# Antibody substitutions against a DUF6998 domain

The target was a DUF6998 domain-containing protein from Pseudomonadota.

Target sequence: MESIFPGRKFTLDGHLVGSIGEVAAAYIFDLDLNPASTMGHDARSRCGRNVEIKLTQGRSVAIRHEPEHLIVLHRPIGGPLRVVFNGPGSLAWTAAGRMQKNGQRPISLSRLSQISQDVTPEGRLPEVREPPV

Starting antibody Fv, numbered sequentially along each chain: VH: DVKLVESGGGLVKLGGSLKLSCAASGFTFSKYWMSWVRQTPEKRLELVAVITAILGRTYYPDTVKGRFTISRDNAQNTLYLQMSSLKSEDTALYYCARIVSKQYYSMDYWGQGTTLTVSS VL: DVVMTQTPLSLPVSLGDQASISCRSSQSLLGSYGVYLLHWYLQKPGQSPKLLIYKASTRASGVPDRFSGSGSGTDFTLKISRVEAEDLGVYFCSQGLKFPLTFGGGTKLEIK

Folding the sequences together gives this model.
């Protein structure tokens, strides 16, 4: 996109970012993506956990309900994709901000990185592949 | 230098209570998981409690769950173990140990230990 | 709980011999990052345990290279290529994968 329109910056829209996040997480963690109509979670892990997936190019994400398992990916503009959080949704739900009018609770990537330090080994899903470039 | 110093051990009757303390120095205490590990008279090592660094979540084996409470005071660099309903099998040397998640939950520093003896 | 079984319980050796200690777990110790969460500790007489090897094969700071760890899955080995008097004590393996973290029963290394 930027090579075709020099001098203009393009960011991914919300639907495209969400889809890229789901595909990237499924690649990294060997997930079965759920049909788009599935409520409450985006994928299922090999060990049978329901997984919520978030990808952002910004500084925060938001969660509507407490997920069983949460994966948060960060793709800064011009930078590599990285895993910010891989753990029980209860940790993120406990640390999230107040419920907003849109029915979601915000949580910063820096806060997710901090609480990631409290995830037990059992609480992580295996990374079976490196994040895609 | 990392230093862990346990205190508060002693002789306690069956069903009694005791609180152990561990004074930490030489590192940023609030960044590390902390644990209590006991060594029985038979020299076996048993984890009795873990507390995490950021949210302070706690983990216990079934043998002590509901009877022991681990806590930390990050302002005072102190780890605690509150023990109650003590049994004879709780007789042991109790170590404070630092857990390193980046070393995949190894315990890289241990204190000298404090002895609990539970008498009938 | 993950059960950790060490053999032998006692290992008498002569100075300069090679020593080998086995640790077996009741389940695989492979962690989410592709490493084995198996650690070794040495407790010298009258002292507290000290970390010797972590991640099955990585020596802790200050540990001589005569100590080596190996293994995978459920079977792990600690080797001492040339035993010295300072190596005497009880060796414990532990697993860092599943809470509660558990320890092997110990192997006492003693001089004949």
């Amino acid at each position: 996109m930027e090579s075709i329109f020099p001098g203009r910056k393009f960011t991914l829209d919300g639907h495209l970012v969400g889809s890229i996040g789901e595909v990237a997480a499924a690649y990294i963690f060997d997930l079965d993506l759920n049909p788009a109509s599935t409520m409450g979670h985006d994928a299922r892990s090999r060990c049978g956990r329901n997984v919520e997936i978030k990808l952002t190019q910004g500084r925060s994400v938001a969660i509507r309900h407490e997920p069983e398992h949460l994966i948060v990916l960060h793709r800064p503009i011009g930078g590599p994709l990285r895993v910010v959080f891989n753990g029980p949704g209860s940790l993120a739900w406990t640390a999230a901000g107040r419920m907003q009018k849109n029915g979601q609770r915000p949580i910063s990537l820096s806060r997710l990185s901090q609480i990631s330090q409290d995830v037990t080994p059992e609480g992580r899903l295996p990374e079976v592949r490196e994040p895609p470039v | 230098d990392v230093k862990l110093v346990e205190s508060g051990g002693g002789l306690v009757k069956l069903g009694g209570s005791l609180k152990l303390s561990c004074a930490a120095s030489g590192f940023t205490f609030s960044k590390y998981w902390m644990s209590w590990v006991r060594q029985t008279p038979e020299k076996r090592l048993e984890l009795v409690a873990v507390i995490t660094a950021i949210l302070g979540r706690t983990y216990y084996p079934d043998t002590v769950k509901g009877r022991f409470t681990i806590s930390r005071d990050n302002a005072q660099n102190t780890l605690y173990l509150q023990m109650s309903s003590l049994k004879s099998e709780d007789t042991a040397l109790y170590y404070c140990a630092r857990i390193v998640s980046k070393q995949y939950y190894s315990m890289d520093y241990w204190g000298q230990g404090t002895t609990l003896t539970v008498s009938s | 709980d993950v059960v950790m079984t060490q053999t032998p319980l006692s290992l008498p050796v002569s100075l300069g011999d090679q020593a080998s200690i086995s640790c077996r777990s009741s389940q695989s110790l492979l962690g989410s990052y592709g490493v084995y969460l198996l650690h070794w500790y040495l407790q010298k007489p009258g002292q507290s345990p000290k970390l010797l090897i972590y991640k099955a094969s990585t020596r802790a700071s200050g540990v001589p290279d005569r100590f080596s760890g190996s293994g995978s899955g459920t079977d792990f080995t600690l080797k001492i290529s040339r035993v010295e008097a300072e190596d005497l004590g009880v060796y414990f393996c532990s697993q860092g994968l599943k809470f509660p973290l558990t320890f092997g029963g110990g192997t006492k290394l003693e001089i004949k």

All structures and outcomes here are unverified computational predictions, not measurements.

## CDR-H2 and its surroundings

The first trial made heavy-chain A53G+G56V, and predicted affinity fell far below that of the starting design. In CDR-H2, the A53 backbone had hydrogen-bonded to target D118, which G56 only grazed. The variant had no reliable placement. Both substitutions alter backbone freedom, so the loop may have lost its shape.

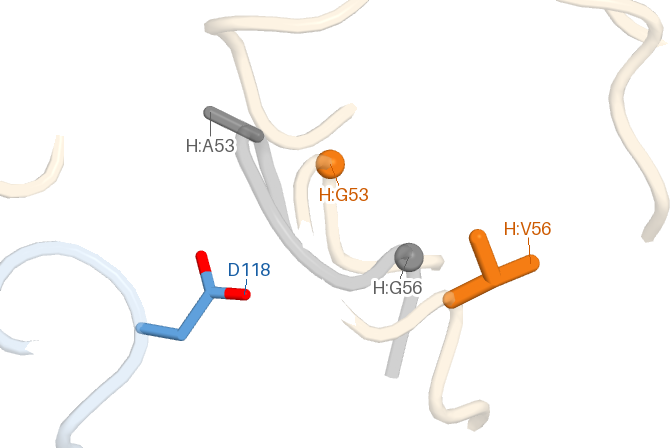
Heavy-chain A53G+G56V beside target D118, with old side chains gray, new ones orange and target residues blue. The close-ups each come from a single predicted structure, whose polar contacts are dashed; the text counts only contacts that most of the models share.

With heavy-chain A53K + light-chain L97F, the antibody was expected to bind more tightly, and this became the working design. K53 kept the backbone bond to target D118, while its longer side chain packed against and hydrogen-bonded to target Q117. F97, in CDR-L3, only brushed target P121 and E122, as leucine had. Light-chain S32 and Y33 gained bonds to target E127, though some light-chain packing was lost. Neither substitution could be credited alone.

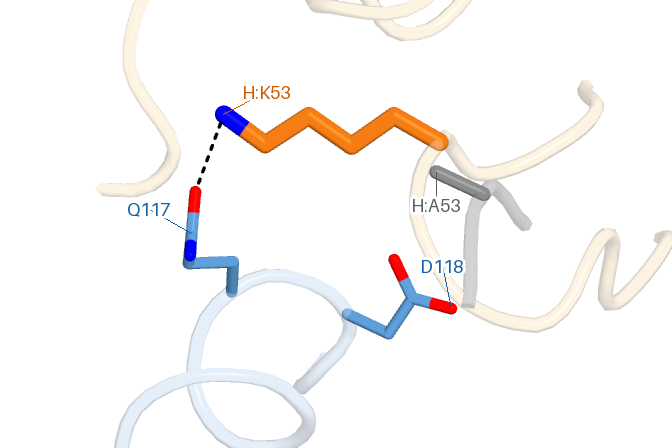
Heavy-chain A53K with target Q117 and D118.

As for heavy-chain K53Q+I54L, the antibody ended up binding far worse in the prediction. Glutamine preserved lysine's contacts but lacked its charge. L54 lay against target Q114 and I115, giving up isoleucine's packing on Q117 and D118, and heavy-chain L55 lost target I115. Isoleucine's branching may fit this helical surface better.

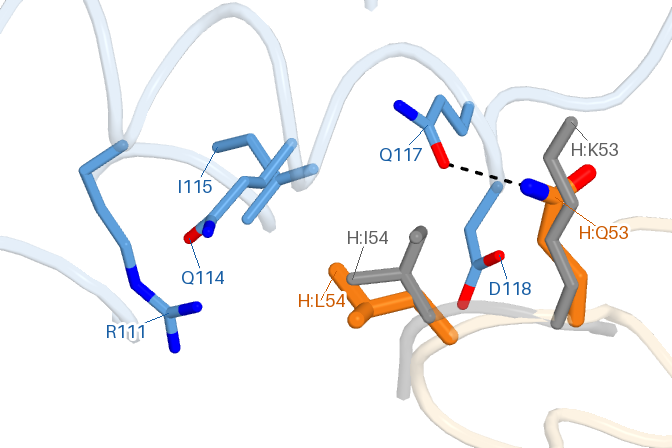
Heavy-chain K53Q+I54L with target R111, Q114, I115, Q117 and D118.

## The heavy-chain loops and CDR-L1

In this model, heavy-chain W33D+K102Y appeared to leave the antibody far worse at binding. W33, in CDR-H1, had hydrogen-bonded to the backbone of target Q117 and covered D118, V119 and T120; K102, in CDR-H3, had no lasting contact. No dependable complex emerged. Aspartate probably removed a broad packing surface while bringing negative charge near target D118.

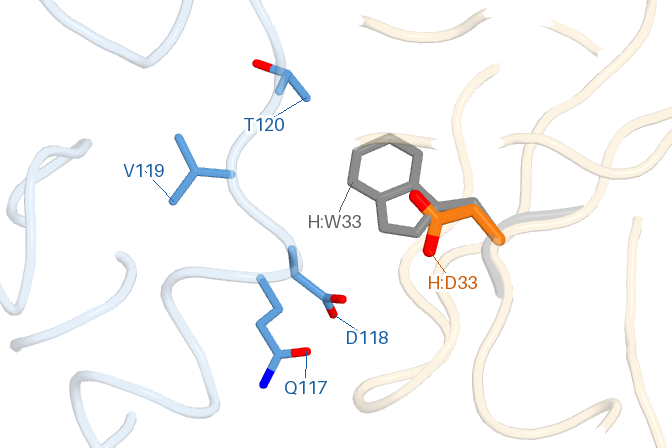
Heavy-chain W33D, laid onto the earlier pose, with target Q117 through T120.

Predicted affinity after heavy-chain T52N + light-chain Y33Q stood far below that of the working design. T52, in CDR-H2, had packed against and hydrogen-bonded to target D118. Y33, in CDR-L1, had bonded to target E127 and rested on E127, R129 and E130. Two separate patches changed and the placement became uncertain, so the cause remained open.

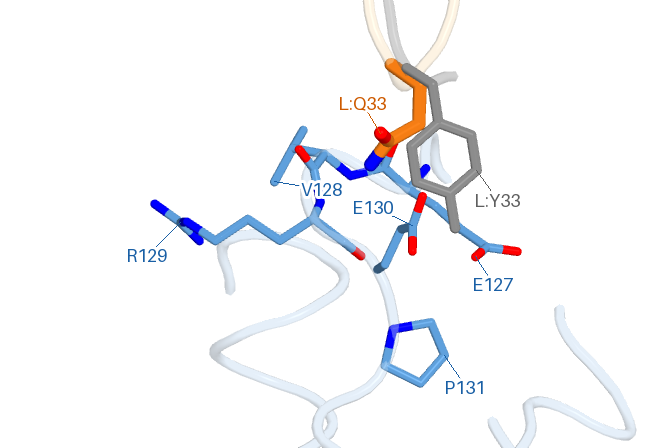
Light-chain Y33Q, laid onto the earlier pose, with target E127 through P131.

With heavy-chain T52L+L55N, the antibody was expected to bind much less tightly, and it found no convincing position. Leucine may have crowded target D118 where threonine had bonded to it. Polar asparagine was probably a poor replacement for L55, which had covered the hydrophobic target residues L91 and I115.

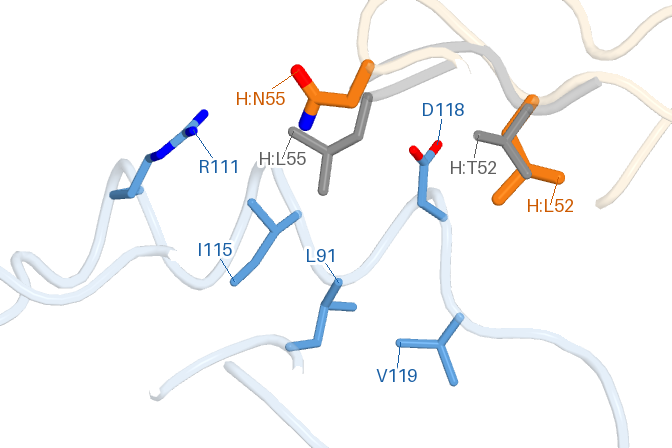
Heavy-chain T52L+L55N, laid onto the earlier pose, with target L91, R111, I115, D118 and V119.

As for heavy-chain T52A + light-chain Y33K, modelled binding ended up about as before, and the pair was not kept. A52 still packed against target D118 without the hydrogen bond, suggesting that small size mattered more here than the hydroxyl. K33 exchanged tyrosine's contacts for a salt bridge with target E127. A loss and a gain may have cancelled.

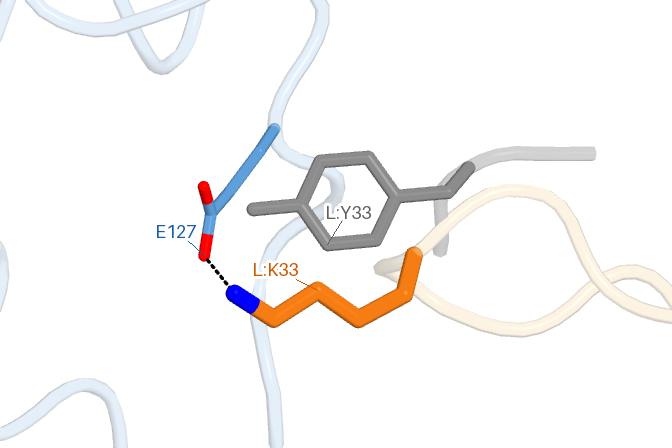
Light-chain Y33K with target E127, the old antibody laid onto the new pose.

In this model, heavy-chain W33L+Y105L left the antibody much worse at binding, with no trustworthy pose. Y105, in CDR-H3, had hydrogen-bonded to the backbone of target V119 and packed against P121. Leucine could supply neither that bond nor W33's bond to target Q117, and it offered less surface than either ring.

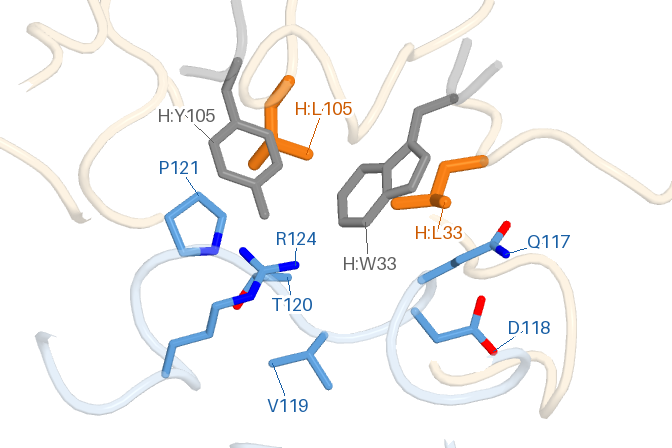
Heavy-chain W33L+Y105L with target Q117 through P121 and R124.

Computed affinity after heavy-chain W33I+Y59A dropped far below the working design's, and the placement was again unresolved. Both substitutions removed rings that had lain against target T120, Y59's from CDR-H2. Every W33 replacement had now fared badly, suggesting that hydrophobicity alone could not replace the indole, although none was tested singly.

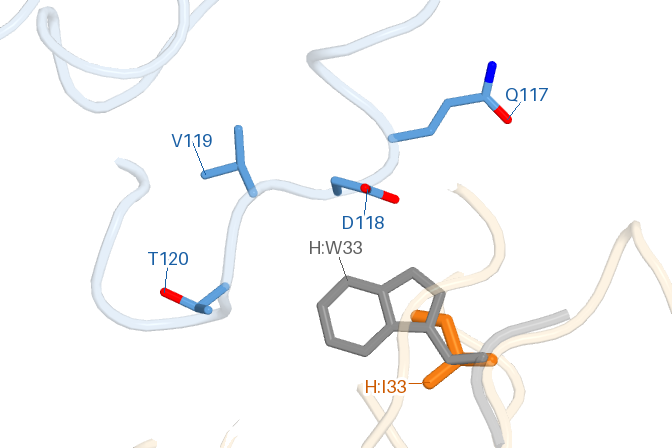
Heavy-chain W33I, laid onto the earlier pose, with target Q117 through T120.

With heavy-chain K53T + light-chain S32R, binding was expected to be far weaker. Threonine was probably too short to reproduce lysine's hold on target Q117. S32, in CDR-L1, had sat against target E127 and bonded to its backbone, perhaps leaving no room for arginine despite its complementary charge. No credible complex was available to check either idea.

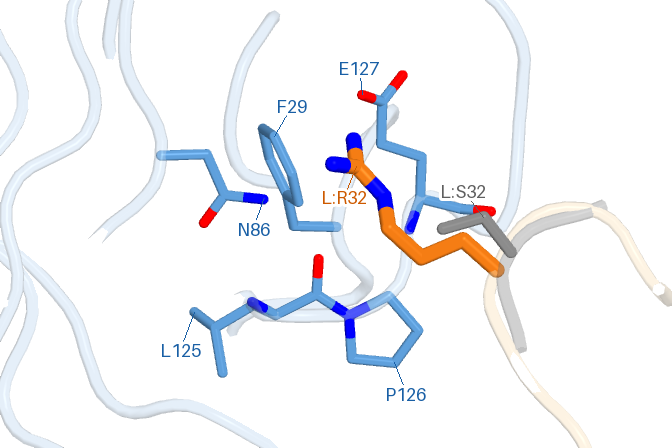
Light-chain S32R, laid onto the earlier pose, with target F29, N86, L125, P126 and E127.

## CDR-H3 and CDR-L3

As for heavy-chain Y104G + light-chain F99L, the antibody was predicted to bind better, and both substitutions entered the working design. Heavy-chain position 104, in CDR-H3, had no persistent contact before or after. L99, in CDR-L3, retained target T120 but lost phenylalanine's contacts with P121 and E122. Light-chain L37 regained target P121, and light-chain F97 formed a backbone bond with target E122, so the smaller residues may have let the loops settle differently.

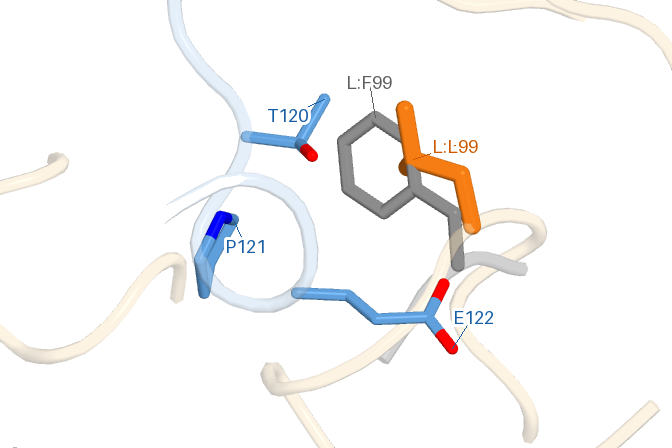
Light-chain F99L with target T120, P121 and E122.

In this model, light-chain G96L+L99D left binding essentially unchanged, and the working design stayed. Position 96, in CDR-L3, only skimmed target P121 either way. D99 traded packing on target T120 for a backbone bond to E122, bringing like charges together, and CDR-L1 lost bonds to target E127. These contacts did not explain the even outcome.

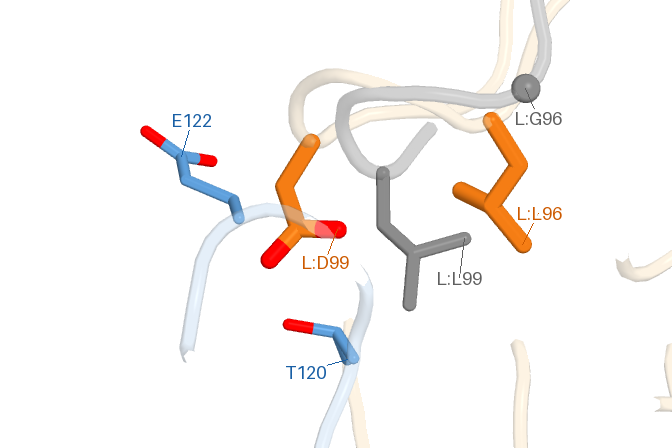
Light-chain G96L+L99D with target T120 and E122.

## Around the target's helices and adjoining loop

Predicted affinity after heavy-chain I54L + light-chain Y33V stood far below that of the working design. L54 again lost target Q117 and D118, and heavy-chain L55 again lost target I115. V33 scarcely reached target E127, whereas tyrosine had extended along E127 through E130. The repeated pattern cast suspicion on I54L without isolating it.

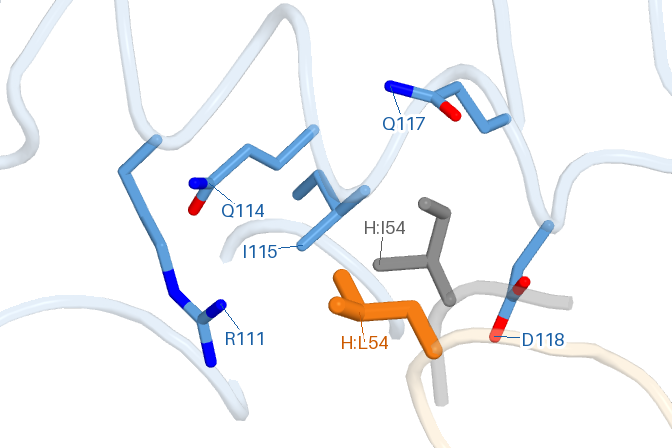
Heavy-chain I54L with target R111, Q114, I115, Q117 and D118.

With light-chain L37I+G96D, the antibody was expected to bind less tightly. L37, in CDR-L1, had packed against target P121, but isoleucine did not hold that contact. D96, like glycine, only grazed the proline. Lost packing, or a charge beside this nonpolar ring, could account for the decline.

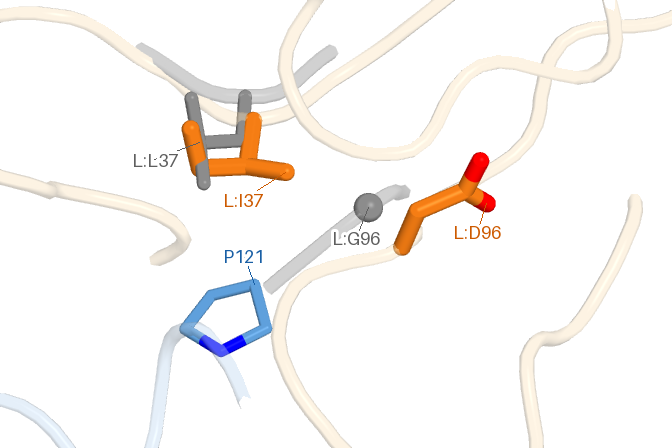
Light-chain L37I+G96D with target P121.

As for heavy-chain Y105L + light-chain Y33K, the antibody ended up binding better in the model, and the pair was kept. L105 preserved packing on target P121 while losing tyrosine's hydrogen bonds to V119 and R124. K33 gave up the broader tyrosine contacts but packed against target E127 and formed a salt bridge with it, which may have outweighed those losses. This tolerance of Y105L suggested that W33L had driven the earlier W33L+Y105L decline.

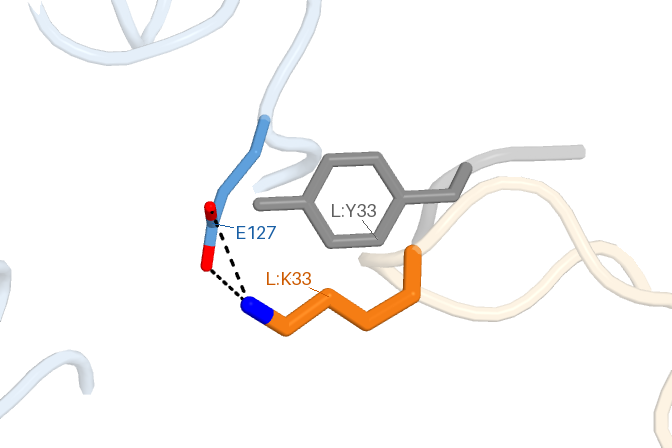
Light-chain Y33K with target E127, the old antibody laid onto the new pose.

## What the predictions favored

The best design carried heavy-chain A53K+Y104G+Y105L and light-chain Y33K+L97F+F99L. It was predicted to bind far better than the starting antibody, with a confidently modelled interface.

Final sequence: VH: DVKLVESGGGLVKLGGSLKLSCAASGFTFSKYWMSWVRQTPEKRLELVAVITKILGRTYYPDTVKGRFTISRDNAQNTLYLQMSSLKSEDTALYYCARIVSKQGLSMDYWGQGTTLTVSS VL: DVVMTQTPLSLPVSLGDQASISCRSSQSLLGSKGVYLLHWYLQKPGQSPKLLIYKASTRASGVPDRFSGSGSGTDFTLKISRVEAEDLGVYFCSQGFKLPLTFGGGTKLEIK

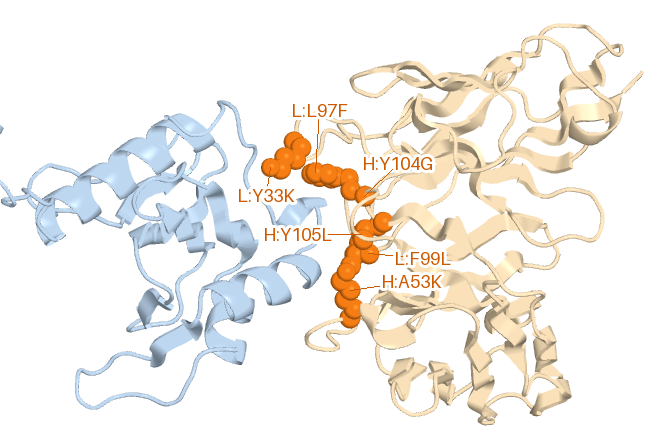
The final complex, with the target pale blue, the antibody pale orange and side chains differing from the start as orange spheres.

The predictions favored a heavy-chain cradle around target Q117 and D118: tryptophan at 33, a small residue at 52, lysine at 53, and backbone hydrogen bonds from 53 through 55. Heavy-chain I54 and L55 supplied hydrophobic cover for the neighboring helices.

Target T120 and P121 suited nonpolar side chains, namely heavy-chain L105 and light-chain L37, F97 and L99. The acidic target residues E122 and E127 paired with light-chain K98 and K33, respectively, with small light-chain S32 alongside E127.

Although substitutions were always tested in pairs, the predictions argued against replacing heavy-chain W33, enlarging heavy-chain T52 or light-chain S32, making heavy-chain L55 polar, or swapping isoleucine and leucine at heavy-chain 54 or light-chain 37.